Mutating a nanobody against a Streptomyces acyl carrier protein

The most distinctive residue of this site is the serine of an Asp-Ser-Leu motif, where acyl carrier proteins typically carry their phosphopantetheine arm. The target was an acyl carrier protein from Streptomyces, and the binder a nanobody of 126 residues. All the structures were computed, so each effect on binding is a prediction rather than a measurement.

Target sequence: MESYQLIVQTLTETFGLDEHRMRPDATFEELEVDSLALVELGLIVQERTGHQLSDVGVASTLGETATALDHIIRDAAADSAEEIATADPEQTGTAAGTGR

Starting nanobody: QVQLVESGGGLVQAGGSLRLSCAASGRTSNIELVGWFRQAPGKEREIVGAIYWGDGRTYYADSVRGRVTISRDYAQNTVYLQMNSLKPEDTAVYYCAALWKYLSPRYGREGYRLYWGQGTQVTVSS

Backbone model:
């Protein structure tokens, strides 16, 4: 599964951008995606993947954004496997304790 | 680093009005915009509208256009969502979110972080 395809699909289907403008080196600014559109993209990403997109701005490229999302998903998958092994789903702010 | 607290939710009759508040604290000068979102049972969270922090420009989703107004109290760093002519389909948990700017250590340029409030329930009875 590629995060790049999710991002491109959202931009073309939800925001109506032309598919031929979609390149890994294109920035959101070049595509005329503003801050509000980035919030909407982040919401869709969060609903589809369960993870909050961060370290992305209008100057980010589609490729950089896809890479950042892939890392967030992979890191969370590792944490979820460890959390299941410790049996408590909620932790706030630290990895120091069991529980939560 | 910003905290958001929503208030003003509750039970209201169809056709009524309700004003929600989103109080921002912390490093509020870094906020780019504040958006209002809602999530009805069994549905995905959707945008209601937004206000840009600097110039006060607003945006409203088509589903609520003409029935809602977003405004800001600059002295209290509070954003309001005024909802009128409420319908049962407006029943949802309403969230505010702030798009917060920071200098990204990874790229050495501006990045954004999205901060969410805890949500406030709005229930519109028929």
């Amino acid at each position: 599964m590629e995060s790049y395809q999710l991002i491109v699909q959202t931009l073309t289907e939800t925001f109506g951008l032309d598919e031929h403008r979609m390149r890994p080196d294109a920035t959101f600014e070049e595509l005329e995606v503003d801050s509000l559109a980035l919030v909407e993209l982040g919401l869709i990403v969060q609903e589809r993947t369960g993870h909050q997109l961060s370290d992305v701005g209008v100057a980010s490229t589609l490729g950089e954004t896809a890479t950042a999302l892939d890392h967030i998903i992979r890191d969370a998958a590792a944490d979820s496997a460890e959390e299941i092994a410790t049996a408590d789903p909620e932790q706030t702010g630290t990895a120091a304790g069991t529980g939560r | 680093q910003v905290q958001l607290v929503e208030s003003g939710g509750g039970l209201v009759q169809a056709g009524g009005s309700l004003r929600l508040s989103c109080a921002a604290s912390g490093r509020t000068s870094n906020i780019e915009l504040v958006g209002w979102f809602r999530q009805a049972p069994g549905k995905e969270r959707e945008i209601v509208g937004a206000i840009y922090w600097g110039d006060g420009r607003t945006y409203y989703a088509d589903s609520v256009r003409g029935r809602v107004t977003i405004s800001r109290d600059y002295a209290q760093n509070t954003v309001y969502l005024q909802m009128n002519s409420l319908k049962p389909e407006d029943t949802a948990v309403y969230y505010c979110a702030a798009l917060w700017k920071y200098l990204s250590p990874r790229y050495g340029r501006e990045g954004y972080r999205l901060y969410w409030g805890q949500g406030t329930q709005v229930t519109v009875s028929s």

Residues are numbered sequentially along each chain, with no antibody numbering scheme.

Round 1 made two mutations in CDR3, K101E and G111L. The starting design could not be placed reliably on the target, so Lys101 and Gly111 had no assignable partners. The pair greatly strengthened predicted binding and became the best design so far. Leu111 lay against the target's loop residues Asp55 and Val56, while Glu101 found no lasting contact. Leucine probably supplied surface and backbone restraint that glycine lacks, although neither mutation was tested alone.

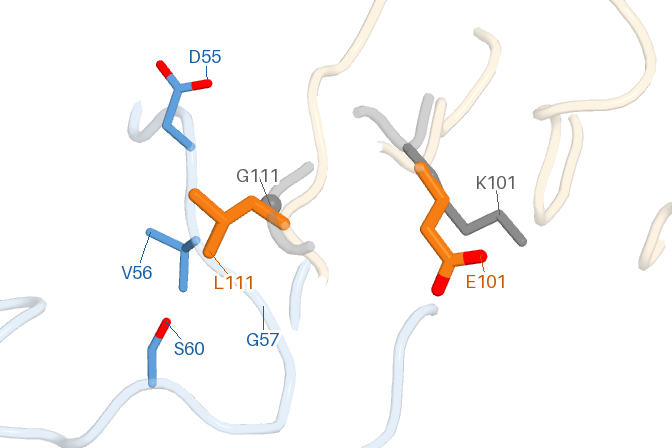
G111L and K101E are shown with target Asp55, Val56, Gly57 and Ser60, with old side chains in gray, new ones in orange and target residues in blue. Dashes in these pictures mark polar contacts in a single prediction; a bond that most other predictions lack is treated as absent in the text.

Round 2 combined E110T and Y112M in CDR3. Glu110 only grazed target Gly57, whereas Tyr112 rested against target Ser35, Leu38, Val56 and Gly57 and made main-chain hydrogen bonds with Asp55 and Val56. Due to these mutations, the modelled interaction was badly undermined, and they were dropped. Thr110 still grazed Gly57, but Met112 kept only Ser35, Gly57 and the bond to Val56. A flexible methionine may have filled the space between helix and loop less well than a ring.

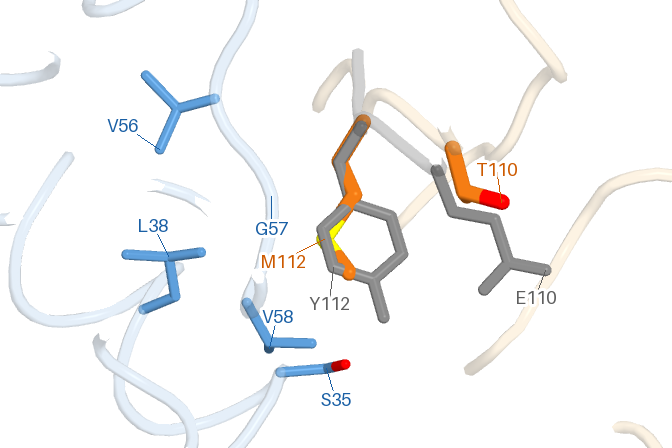
Y112M and E110T are shown with target Ser35, Leu38, Val56 and Gly57.

Round 3 paired L33V in CDR1 with Y59R in CDR2. Leu33 had touched target Ser35 and Leu36, and Tyr59 also met Leu36. There was reason to expect much weaker binding, so neither was kept. Arg59 stayed on Leu36 and added a salt bridge to target Asp34, but the shorter Val33 scarcely reached its partners. The new charge pair apparently could not make up for looser packing.

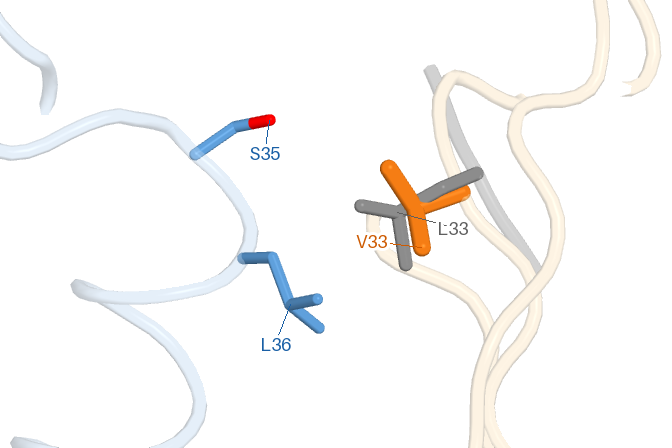
L33V is shown with target Ser35 and Leu36.

Round 4 tried E32D in CDR1, where Glu32 leaned on target Ser35 and hydrogen-bonded to it. Honestly, the mutant looked like a wash in the prediction, and Glu32 stayed. Asp32 gave up the packing but held the hydrogen bond, suggesting that a shorter carboxylate could do the same job.

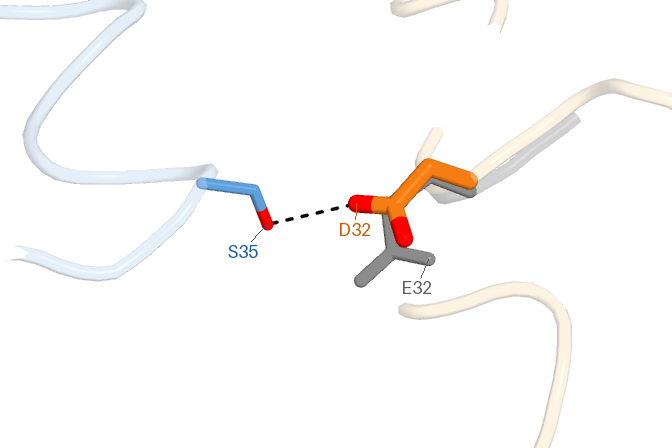
E32D is shown with target Ser35.

Round 5 changed the same partner of target Ser35 with E32T. What happened to predicted binding was that it went down, and the mutation was discarded. Thr32 made no stable contact and binder Leu33 slipped off Ser35, although binder Tyr52 gained a hydrogen bond to target Asp34. Threonine's hydroxyl probably could not reach the serine as either acid did.

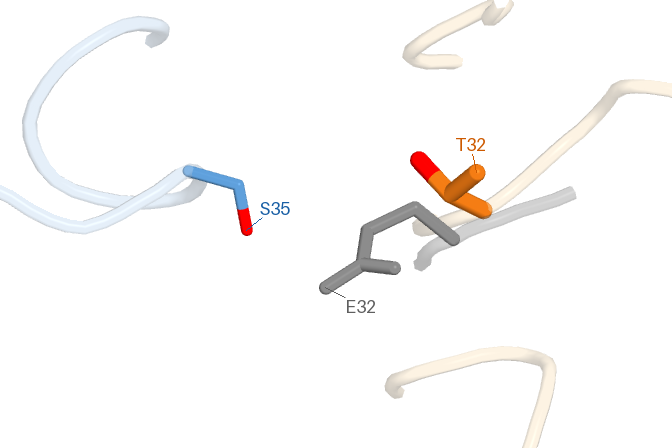
E32T is shown with target Ser35.

Round 6 introduced Y112R, replacing the CDR3 ring that lay between the target's helix at Ser35 and Leu38 and its loop at Val56 and Gly57. The variant lost a great deal of predicted affinity and was set aside. It had no dependable placement, so there were no new contacts to read. A long, charged side chain plausibly suited this largely uncharged spot poorly.

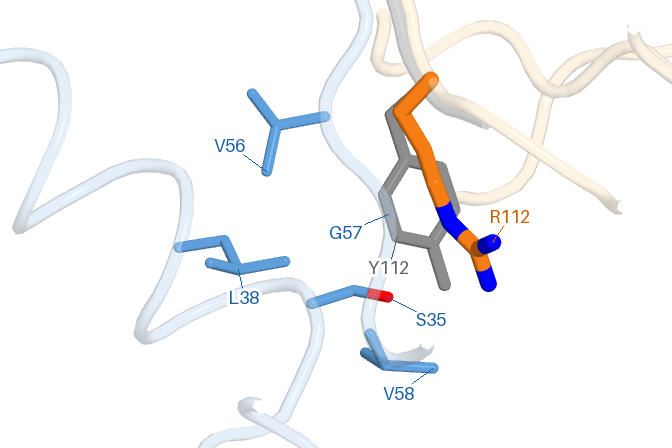
Y112R is shown with target Ser35, Leu38, Val56 and Gly57.

Round 7 made R109N in CDR3, where Arg109 formed a salt bridge with target Glu64. The mutation left predicted binding essentially unchanged and was not adopted. Asn109 merely brushed target Ala59. The bridge therefore seemed to be worth little, as is common where water competes for the charges.

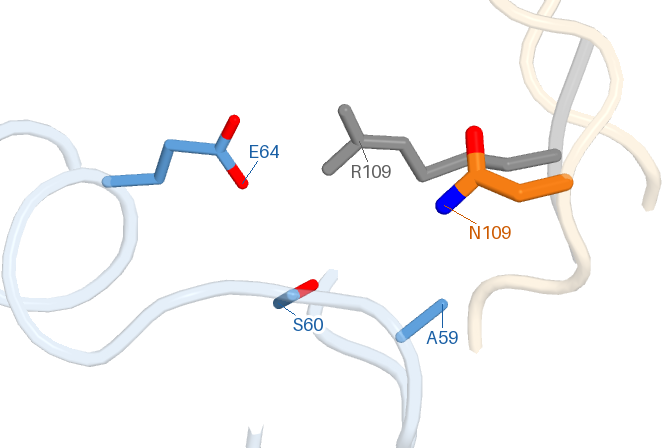
R109N is shown with target Ala59, Ser60 and Glu64.

Round 8 tested R113Y in CDR3, where Arg113 lay along target Asp55 and formed a salt bridge with it. Due to this mutation, the computed interaction was undermined, and arginine stayed. Tyr113 settled against target Ser54 instead. Contacts appeared elsewhere, including a hydrogen bond from binder Ser104 to target Asp55, while binder Glu32 lost its bond to target Ser35. This salt bridge probably mattered, though the wider rearrangement blurred the cause.

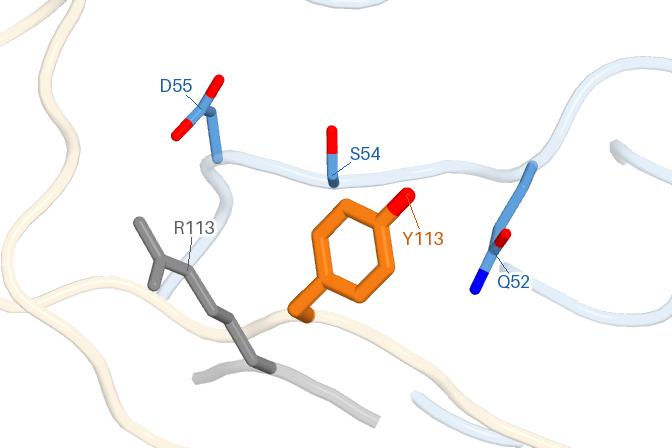
R113Y is shown with target Gln52, Ser54 and Asp55.

Round 9 brought R109Y, again replacing the arginine paired with target Glu64. There was reason to expect stronger binding, and this became the best design so far. Tyr109 hydrogen-bonded to Glu64 and also rested on target Ala59. Since asparagine had removed the charge without benefit, the gain likely came from a ring that could cover the alanine while still offering the glutamate a polar partner.

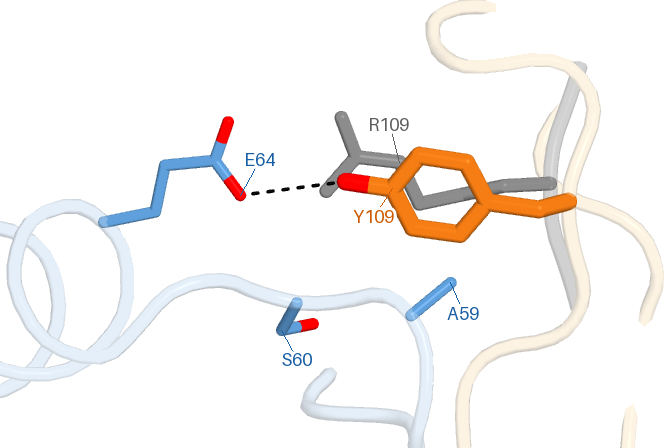
R109Y is shown with target Ala59, Ser60 and Glu64.

Round 10 combined E110P and Y112L. Glu110 still skimmed target Gly57, and Tyr112 now sat against target Ser35, Leu38 and Gly57. The double mutant looked like a step backward in the models and was dropped. Pro110 skimmed Gly57 too, and Leu112 preserved both main-chain hydrogen bonds but missed Leu38. Binder Glu32 and Leu33 also eased away from target Ser35, so thinner packing around the helix was a likely cause.

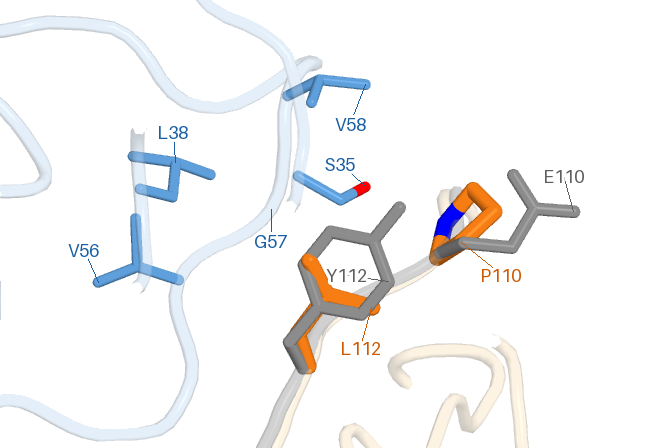
Y112L and E110P are shown with target Ser35, Leu38, Val56 and Gly57.

Round 11 made Y52E in CDR2, where Tyr52 had only glancing contact with target Asp34, Ser35 and Leu36. Predicted binding went down, and tyrosine was retained. Glu52 had no consistent partner, and binder Glu32 and Leu33 lost their snug fit against Ser35. The ring may have braced those neighbours, and an acid near Asp34 may have added repulsion.

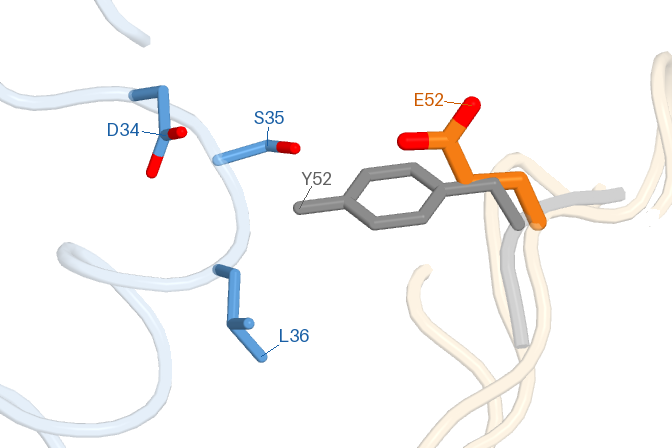
Y52E is shown with target Asp34, Ser35 and Leu36.

Round 12 joined L33V to the CDR3 mutation L114H. Leu33 covered target Ser35 and Leu36, while Leu114 met target Val39 and made a backbone hydrogen bond to Gln52. The variant suffered a large loss of predicted affinity and was discarded. Val33 only brushed Ser35, and His114 left Val39, its backbone bond shifting to target Ser54. Binder Trp116 also lost its hydrogen bond to Gln52. Both mutations removed nonpolar contact, so either could have been responsible.

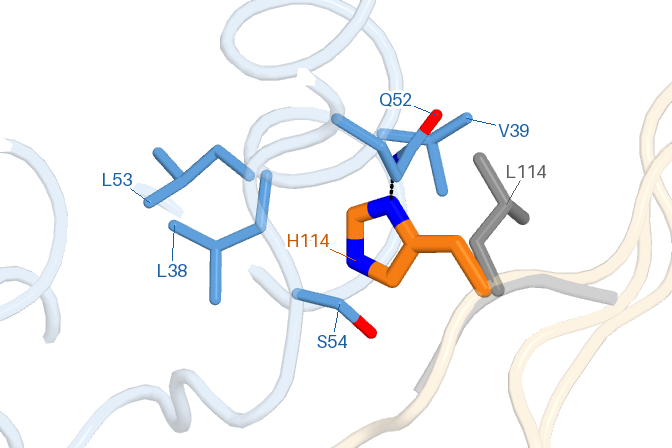
L114H is shown with target Leu38, Val39, Gln52 and Ser54.

Round 13 tested Y112L alone, replacing the ring that touched target Ser35, Leu38 and Gly57. The mutation weakened predicted binding and was not kept. Leu112 again held the main-chain bonds but missed Leu38, and binder Glu32 and Leu33 again loosened around Ser35. Leucine alone could thus account for round 10, and the backbone pairing seemed to need the tyrosine's bulk alongside it.

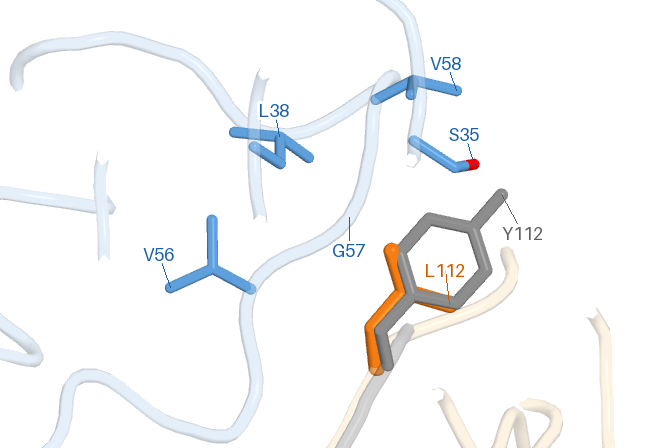
Y112L is shown with target Ser35, Leu38, Val56 and Gly57.

Round 14 made L99M and L111I in CDR3. Leu99 had contacted target Ser35 and Val39, and Leu111 target Asp55 and Val56. Due to the pair, the predicted interaction was severely undermined, and both leucines stayed. The new residues kept the same partners, so their own contacts did not explain the result. Binder Tyr109 gained a hydrogen bond to target Ser60, but binder Glu32 and Tyr112 came off Ser35, hinting that the altered shapes had shifted the fit.

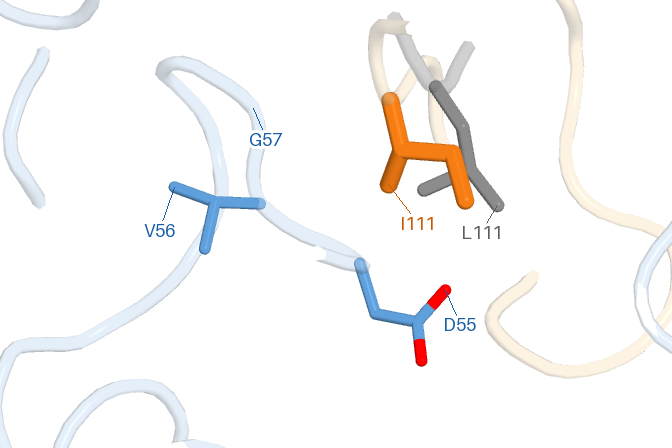
L111I is shown with target Asp55, Val56 and Gly57, with the old binder laid onto the new pose.

Round 15 repeated E32D, now with Tyr109 in the binder and Glu32 still touching and hydrogen-bonding to target Ser35. There was reason to expect neither stronger nor weaker binding, and the best design so far stood. Asp32 once more kept only the hydrogen bond, which appeared to be the useful part of the contact.

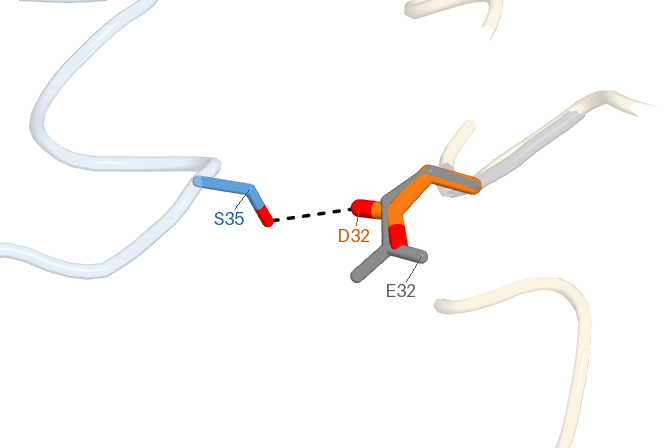
E32D is shown with target Ser35, with the old binder laid onto the new pose.

Round 16 combined L33Y and L99G, at two leucines that together covered target Ser35, Leu36 and Val39. Honestly, the modelled mutant looked like a long step backward, and it was dropped. It found no convincing position on the target. Tyrosine may have crowded the helix while glycine left a hole, but the two effects could not be separated.

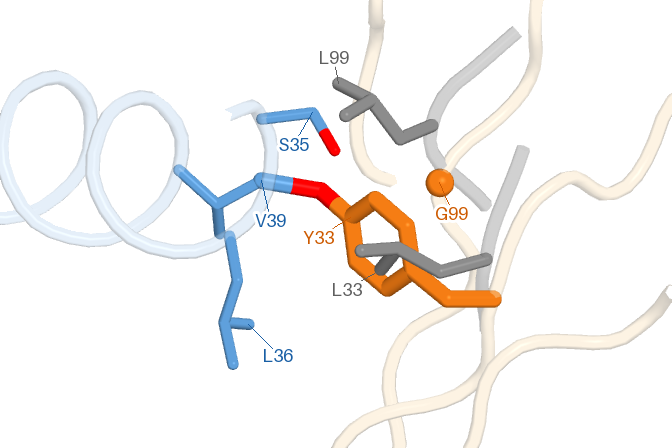
L33Y and L99G are shown with target Ser35, Leu36 and Val39.

Round 17 tried Y52Q at the CDR2 ring that lightly touched target Asp34, Ser35 and Leu36. What happened to computed binding was that it fell, so Tyr52 remained. Gln52 just grazed Ser35, and binder Glu32 lost its hold on that serine. Because a neutral residue also did harm, charge alone was unlikely to explain round 11, whereas loss of a supporting ring fitted both results.

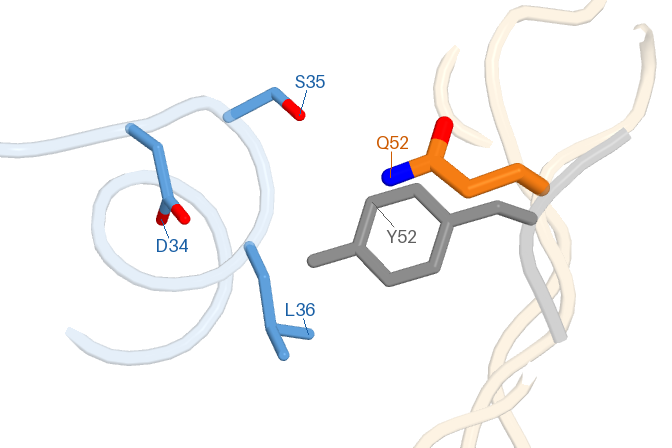
Y52Q is shown with target Asp34, Ser35 and Leu36.

Round 18 put Y112L together with L114H. Tyr112 had contacted target Ser35, Leu38 and Gly57, Leu114 had met target Val39, and both made backbone hydrogen bonds to the target's loop. The variant lost much of its predicted affinity and was rejected. No trustworthy arrangement of the complex emerged. The drop exceeded that for Y112L alone, suggesting that histidine carried its own cost.

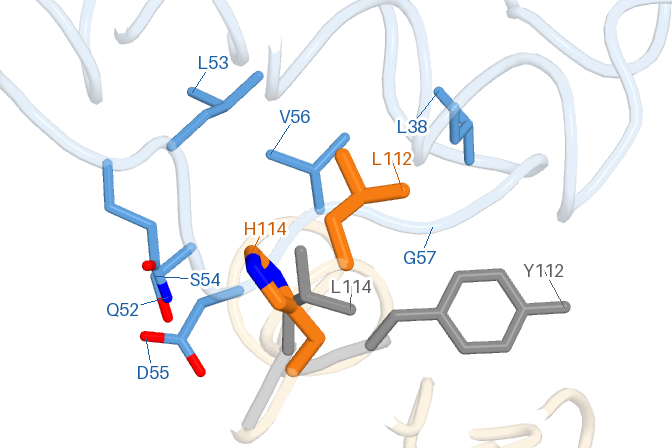
Y112L and L114H are shown with target Leu38 and Gln52 through Gly57, with the variant laid onto the earlier design's pose.

The best design overall came from round 9 and carried K101E, R109Y and G111L. It was predicted to bind far better than the start, with moderate confidence in the modelled interface.

Final nanobody: QVQLVESGGGLVQAGGSLRLSCAASGRTSNIELVGWFRQAPGKEREIVGAIYWGDGRTYYADSVRGRVTISRDYAQNTVYLQMNSLKPEDTAVYYCAALWEYLSPRYGYELYRLYWGQGTQVTVSS

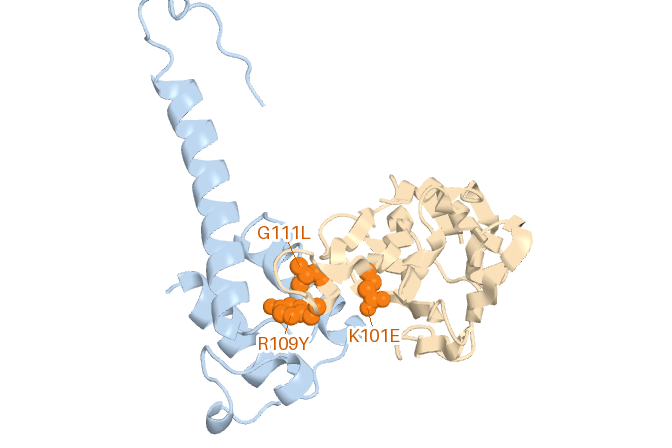
The whole final complex is shown with the target in pale blue, the binder in pale orange and the side chains changed by K101E, R109Y and G111L as orange spheres.

The predictions favored a binder that held both the target's Ser35 helix and its loop from Gln52 to Ser60. On the helix side, the binder did best with either acid at 32 to hydrogen-bond to the serine, leucines at 33, 99 and 114, and tyrosines at 52 and 59. Its framework residues Phe37 and Trp116 covered target Leu43, though neither was varied. On the loop side, the favored binder had leucine at 111, arginine at 113 for target Asp55, and tyrosine at 109 for target Ala59 and nearby Glu64. Binder Tyr112 linked the two surfaces, reaching target Leu38 while its backbone paired with the loop.

The models argued against aliphatic or charged replacements for the binder's Tyr112, against removing the ring at 52, and against giving up the acid at 32 or the arginine at 113. Changes to the interface leucines, even conservative ones, also fared badly, although these were tested only in double mutants. Above all, the predictions favored preserving the fit around target Ser35 over adding polar contacts elsewhere.